Side-chain swaps in a minibinder against ribosomal protein bL21

The target is large ribosomal subunit protein bL21 from Clostridium perfringens: MYAVLTTGGKQYRVQEGDVLFVEKLNAEVDSTVELTEVLAVAKDGEIKVGAPVVEGAKVVAKVLAQGKAKKVVVFKYKRKKDYRRKNGHRQPYTKIVIEKIEA

The starting binder is a 91-residue minibinder: HLNGKQVAERILDFLAEYGRTNPKLADLLDKYSPIVGGVIQEAEDVRAAGEDTPETVARIRDKMEEVIMDMIYEISVVDPSLVEKIAAAVN

Backbone model:
């Protein structure tokens, strides 16, 4: 029922039906993705922990949206030269819904 | 084959061992030790009262599984390579 997965260098604990924002995935909205870097899974009283991943486990998710986090507008300090143009960076993300945890 | 109590206890032992040199893991030990203890105590209390119906046993088992998965998740945030060491302890 639960999984811990890695994608984009970040970890997530998920259950079926969860909606979450992950590091950008190169997939189209409404497509399905399979996330196979499963570090642990718990199902029906059995816990499997990966070494490093749980073989044969995957998390099936649907892409709901592609986006970027809101721009953080950082005013320029009087004496700073790096003028927050690069700090206007908006982190790309992918919004997904967890459809199935297979293990 | 380990049950959920045994798995949780081995993860706490892991946190105690590696928390000696990693303060983030020591913090996780402090956080989860009473949580795990509470679930174990709840299971013991219902058994002693003769109230360990199949529904109650399943609920407590699911609660322990959630706690275990939270511990694994938080350990993986500290350092994902540590998950493999947990696997050696619980698989």
């Amino acid at each position: 029922m639960y999984a811990v997965l890695t994608t984009g260098g970040k970890q997530y604990r998920v259950q079926e039906g969860d909606v979450l924002f992950v590091e950008k995935l190169n997939a189209e909205v409404d497509s399905t993705v399979e996330l196979t870097e499963v570090l642990a899974v718990a199902k029906d009283g059995e816990i499997k922990v990966g070494a490093p991943v749980v073989e044969g486990a995957k998390v099936v998710a649907k892409v709901l949206a592609q986006g970027k986090a809101k721009k953080v507008v950082v005013f320029k300090y009087k004496r700073k030269k790096d003028y927050r143009r690069k700090n206007g960076h908006r982190q790309p993300y992918t919004k997904i819904v967890i459809e199935k945890i297979e293990a | 084959h380990l049950n959920g109590k045994q798995v949780a206890e081995r993860i706490l032992d892991f946190l105690a061992e590696y928390g000696r040199t990693n303060p983030k893991l020591a913090d996780l030990l402090d956080k989860y030790s009473p949580i795990v203890g509470g679930v174990i105590q709840e299971a013991e209390d219902v058994r002693a009262a003769g109230e360990d119906t199949p529904e109650t046993v399943a609920r407590i088992r699911d609660k322990m599984e959630e706690v275990i998965m939270d511990m694994i998740y938080e350990i993986s945030v500290v350092d994902p390579s540590l998950v493999e060491k947990i696997a050696a302890a619980v698989n």

The site consists of target strands and adjoining loops. Binder helix 3 lies across target Y2, A3, V4, Q11 to R13, A40 to A42 and I47, and reaches the loop at G45. Binder helix 4 meets target L39, V49 and A51. Much of this surface is nonpolar, with a positive charge at target R13. All structures and outcomes here come from computational prediction, and none has been measured. Each mutant is made from, and compared with, the current lead, meaning the best design so far.

The first mutant carries E84P, in helix 4, where the glutamate rests against target A51. The swap is computed to be favorable, and this mutant becomes the current lead. Proline keeps the contact with A51 and adds one with target P52. Its compact, nonpolar ring probably suits this loop better than a flexible, charged chain does.

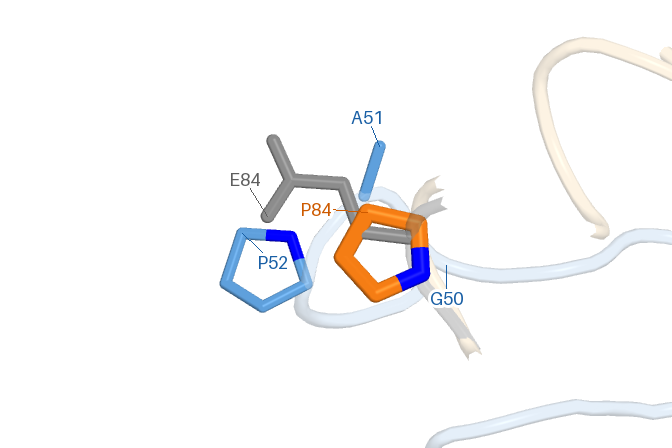
E84P near target G50, A51 and P52, with the old side chain gray, the new one orange and target residues blue. The close-ups each come from a single predicted structure, whose polar contacts are dashed; some don't hold up in repeat predictions, and the text doesn't count them.

In helix 3, E66W replaces a glutamate that touches target Y2 and forms a salt bridge with target R13. The computed effect is neutral, so E66 stays. Tryptophan lies against both residues, while binder M69 loses contact with target A3. The added aromatic surface may roughly compensate for the lost interactions.

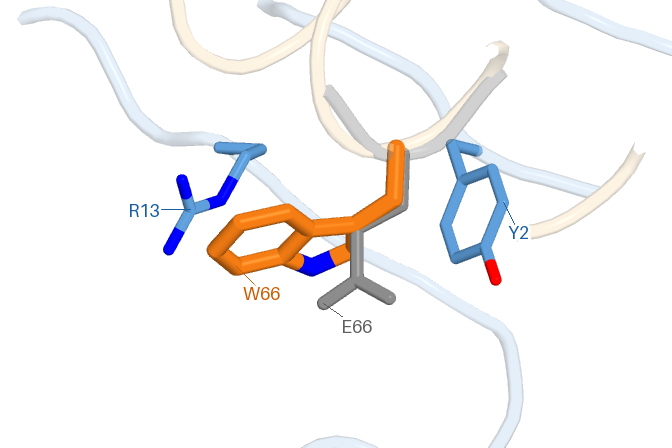
E66W beside target Y2 and R13.

A87G removes the methyl group from a helix 4 alanine that sits against target V49. This is computed to be unfavorable, and the alanine is retained. Glycine hardly reaches V49, which suggests that even a methyl provides useful packing here. Glycine also tends to destabilize helices, a possible further cost.

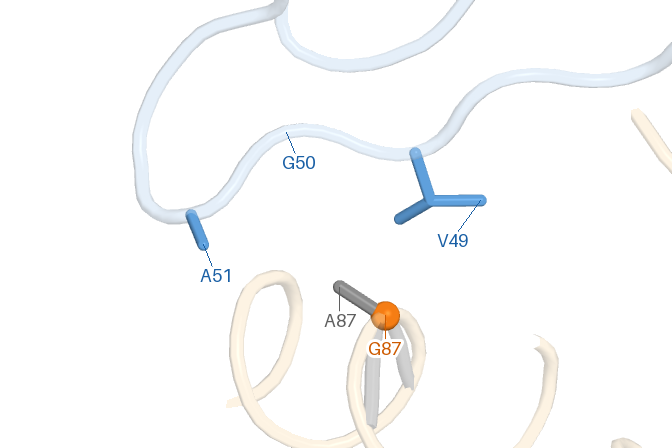
A87G with target V49, G50 and A51.

D70E lengthens a helix 3 side chain that both leans on target R13 and pairs with its charge. The mutant is computed to be about equal to the current lead, which keeps D70. Glutamate preserves the salt bridge without the close packing. Arginine is long and flexible, so it can plausibly accommodate either acid.

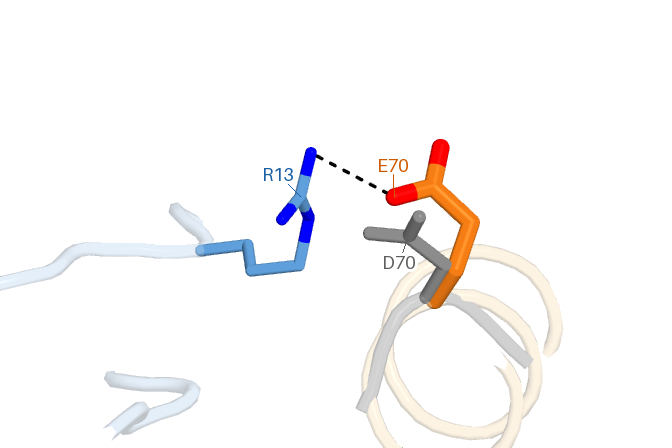
D70E opposite target R13.

Near the end of helix 4, V90I adds a carbon to a valine that touches target V49. The prediction shows no appreciable change, and the swap is not carried forward. Isoleucine meets the same target residue, so the extra carbon apparently finds little more to cover.

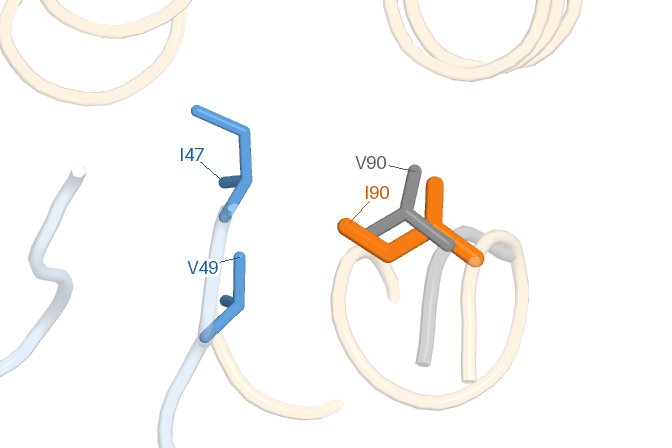
V90I alongside target I47 and V49.

One helical turn earlier, I86N puts an amide in place of an isoleucine that also contacts target V49. It is computed to be strongly unfavorable, and I86 remains. The binder can no longer be placed on the target with confidence, so the asparagine's contacts are unknown. A likely problem is that a polar amide needs hydrogen-bond partners, which a valine side chain cannot supply.

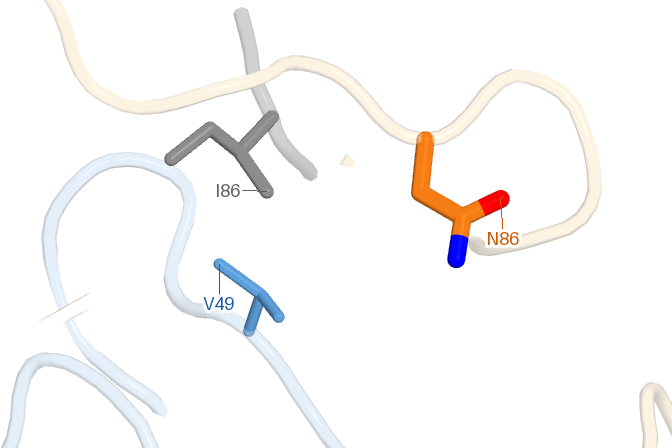
I86N laid onto the earlier design's pose, with target V49.

Y73E exchanges a helix 3 tyrosine that spreads over target V4, Q11, Y12 and R13. The computed result is highly unfavorable, leaving the current lead unchanged. Glutamate still touches V4, Y12 and R13, but loses Q11 and makes no salt bridge with the arginine. The broad ring probably covers this patch in a way that a narrow, charged chain cannot, even with an opposite charge nearby.

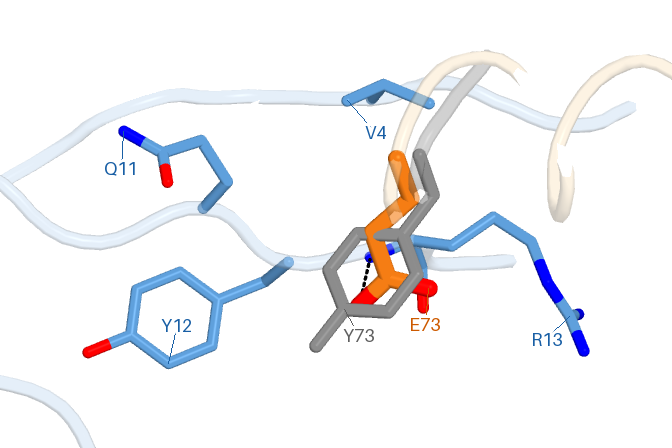
Y73E among target V4, Q11, Y12 and R13.

V83K introduces lysine in helix 4, where the valine nestles against target L39. This swap is computed to be very unfavorable and is dropped. No reliable arrangement of the complex emerges. Lysine's length and charge could each be difficult to accommodate against a nonpolar leucine.

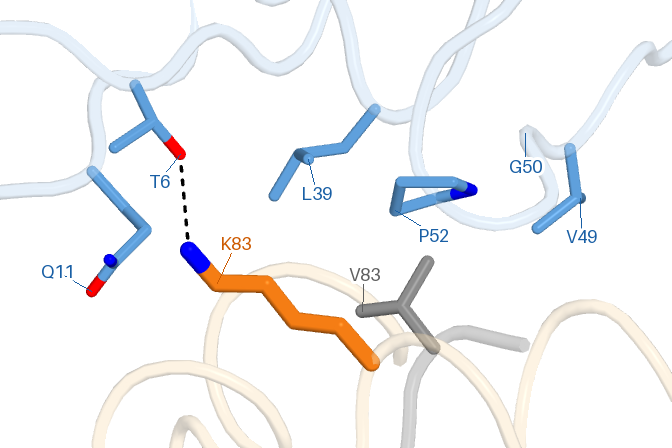
V83K with target T6, Q11, L39, V49, G50 and P52.

At the same position, V83Y replaces the valine facing target L39 with an uncharged aromatic residue. It too is computed to be strongly unfavorable, so valine stays. Again the binder's placement is uncertain. Charge alone cannot explain both mutants, but both new side chains are larger than valine, which points to limited room.

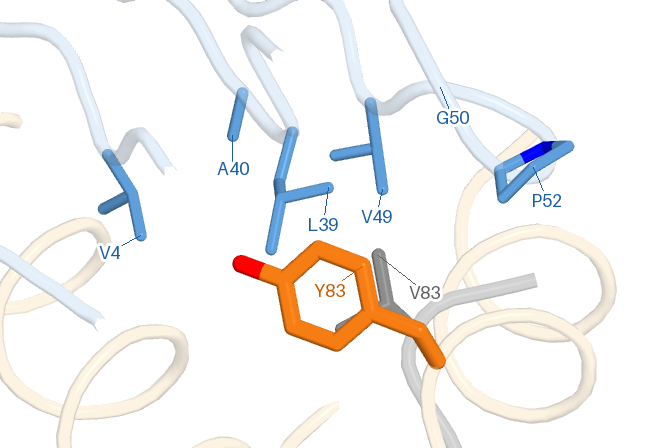
V83Y with target V4, L39, A40, V49, G50 and P52.

I72T alters the helix 3 isoleucine that covers target A40. By a wide margin, the mutant is computed to be unfavorable, and it is set aside. Threonine only grazes A40. It shares isoleucine's branching but is shorter and carries a hydroxyl, so it probably leaves a gap in a nonpolar part of the interface.

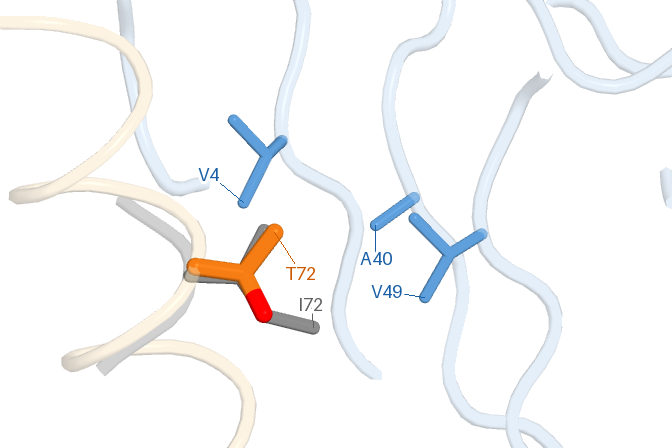
I72T near target V4, A40 and V49.

I68L moves the branch point of a helix 3 side chain that lies on target I47. The swap is computed to be neutral, and the current lead keeps isoleucine. Leucine maintains the contact with I47, suggesting that nonpolar bulk matters more here than exact shape.

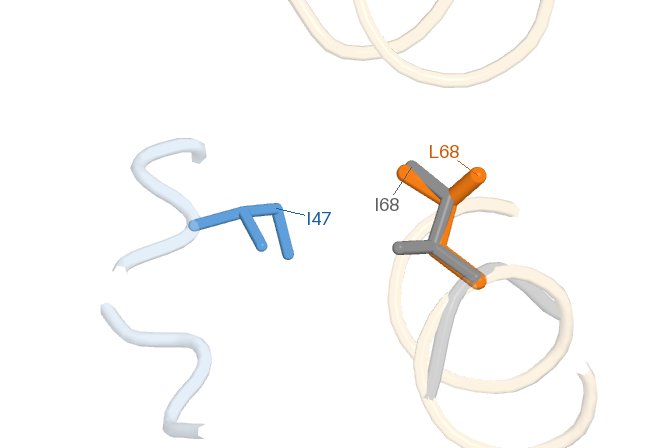
I68L next to target I47.

E65K reverses a charge in helix 3. In the current lead, this glutamate touches target Y2, A42 and I47 and hydrogen bonds to the backbone of target G45. The reversal is computed to be unfavorable and is not kept. Lysine retains only the I47 contact, and binder R61 also loses touch with G45. A carboxylate can accept hydrogen bonds from backbone NH groups, whereas lysine's charged amine cannot, which may explain why the loop is released.

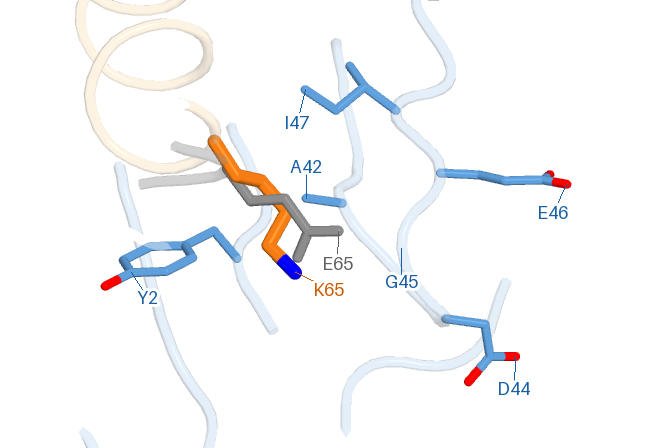
E65K with target Y2, A42, D44, G45, E46 and I47.

M69L changes a helix 3 methionine that sits amid target Y2, A3, V4, A40, V41 and A42. The computed outcome is essentially unchanged, and methionine remains. Leucine reaches all the same residues. Being nonpolar and similar in volume, it seems to fill the space between these strands about as well.

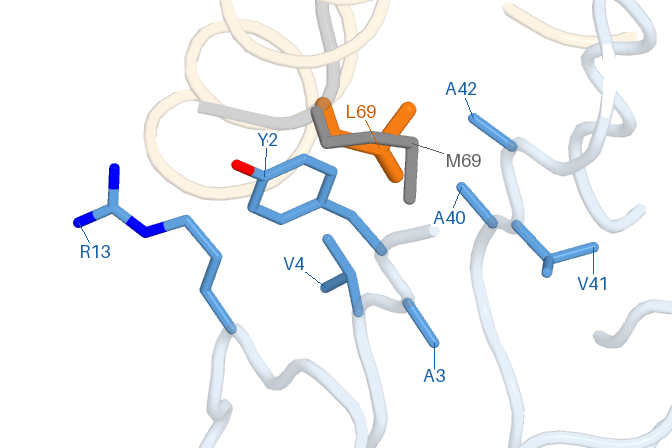
M69L among target Y2, A3, V4, R13, A40, V41 and A42.

M69Y replaces that same methionine, which spans target Y2 to V4 and A40 to A42, with tyrosine. This is computed to be highly unfavorable, and the current lead stands. The prediction gives no dependable placement for the binder. Taken together with the leucine mutant, it suggests a space that accepts a medium aliphatic chain but not a large, rigid ring with a polar tip.

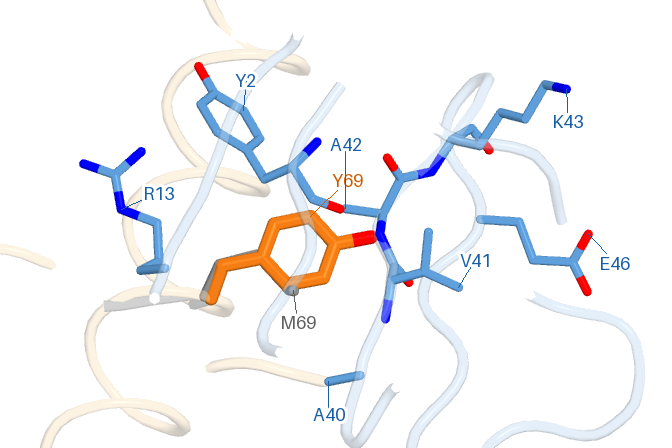
M69Y laid onto the earlier design's pose, with target Y2, R13, A40, V41, A42, K43 and E46.

E65D shortens the glutamate that contacts target Y2, A42 and I47 and bonds to the G45 backbone. The swap is computed to be strongly favorable, and it joins E84P in the current lead. Aspartate gives up I47, keeps Y2 and A42, and hydrogen bonds to the backbones of both target D44 and G45. Binder D62 also gains packing and a hydrogen bond with target Y2. The shorter acid probably fits the loop better and lets the neighboring helical turn settle against the target. This reading agrees with the lysine mutant, which lacks an acceptor for the loop.

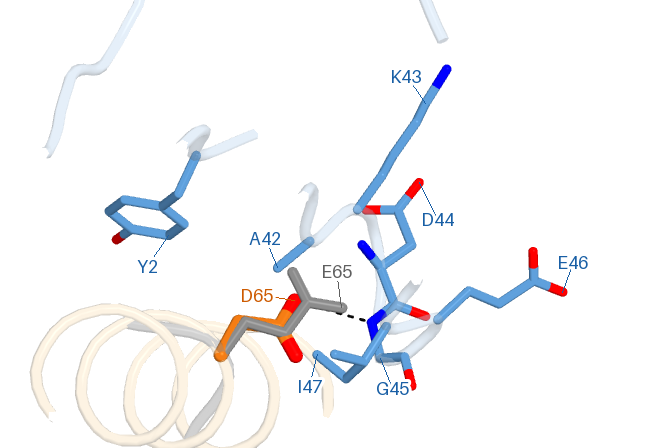
E65D with target Y2, A42, K43, D44, G45, E46 and I47.

In binder helix 1, G4A adds a methyl group to a glycine that only brushes target G45. Its computed effect is neutral, so glycine is kept. Alanine does make fuller contact with G45, but so small an addition at the rim of the site appears to count for little.

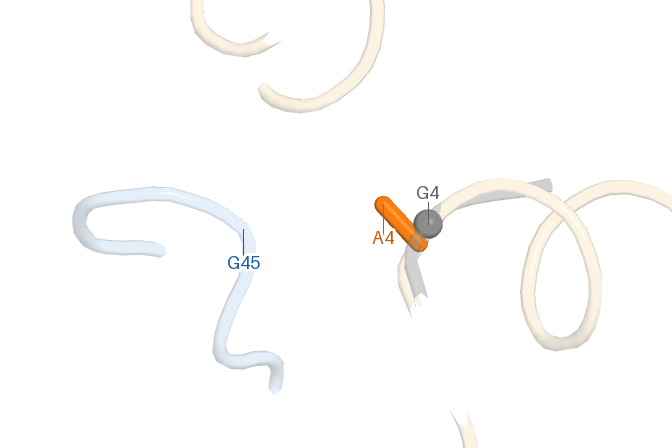
G4A beside target G45.

A87E places an acid where the helix 4 alanine meets target V49. The result is computed to be very unfavorable, and the swap is discarded. The modelled complex is too uncertain for contacts to be read. Glutamate is probably too long or too polar for this spot. Since glycine also fares worse than alanine, the position seems to suit a small nonpolar side chain.

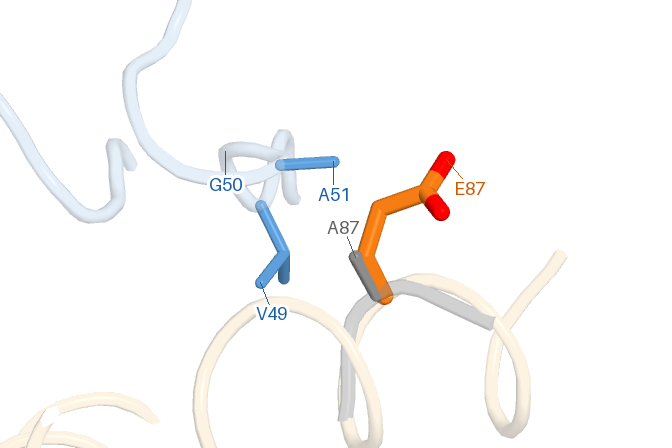
A87E near target V49, G50 and A51.

E66Y substitutes tyrosine for the glutamate that adjoins target Y2 and pairs with the charge of target R13. The mutant is computed to be on a par with the current lead and does not replace it. Tyrosine touches both residues and hydrogen bonds to R13, while binder M69 gains a contact with that arginine. As with tryptophan, the new interactions may simply offset the lost salt bridge.

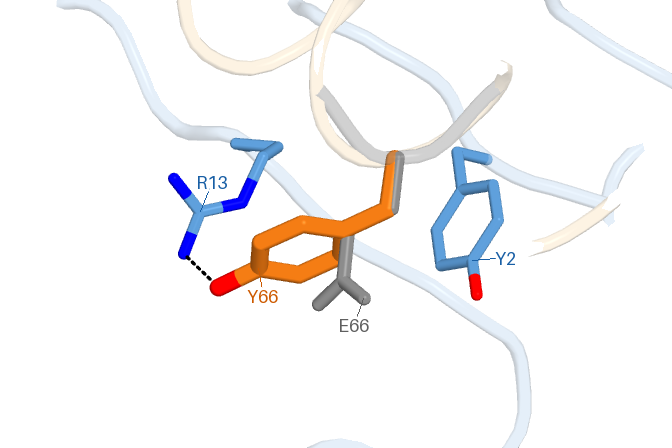
E66Y with target Y2 and R13.

I86Y enlarges the helix 4 isoleucine that rests on target V49. It is computed to be strongly unfavorable, so isoleucine stays. Tyrosine still touches V49, and binder N91 gains packing there, so the contacts do not explain the result. One possibility, consistent with the asparagine mutant, is that this position needs both moderate size and aliphatic character.

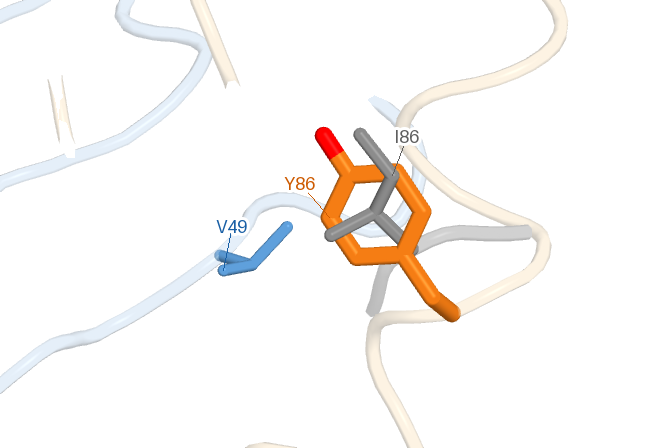
I86Y against target V49.

The best design overall carries E65D/E84P, a combination computed to be strongly favorable relative to the start. Its sequence is: HLNGKQVAERILDFLAEYGRTNPKLADLLDKYSPIVGGVIQEAEDVRAAGEDTPETVARIRDKMDEVIMDMIYEISVVDPSLVPKIAAAVN

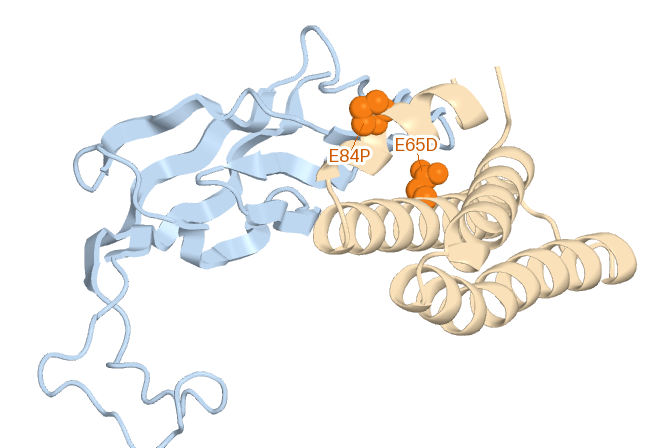
The whole final complex, with the target pale blue, the binder pale orange and the side chains from E65D/E84P as orange spheres.

The predictions favor a binder that covers the target's nonpolar strands with side chains of closely matched size. On helix 3, that means methionine or leucine at 69 against target Y2 to V4 and A40 to A42, isoleucine at 72 over target A40, and tyrosine at 73 across target V4 and Q11 to R13. On helix 4, it means valine at 83 against target L39, with isoleucine at 86 and alanine at 87 against target V49. At the loops, they favor aspartate at binder position 65 for the backbone of target D44 and G45, and proline at 84 beside target A51 and P52.

There is more predicted freedom elsewhere in the binder: glycine or alanine at 4, glutamate, tryptophan or tyrosine at 66, isoleucine or leucine at 68, either acid at 70, and valine or isoleucine at 90. The predictions argue against tyrosine at 69, 83 or 86, lysine at 65 or 83, smaller polar or charged replacements at 72, 73 or 86, and either glycine or glutamate at 87.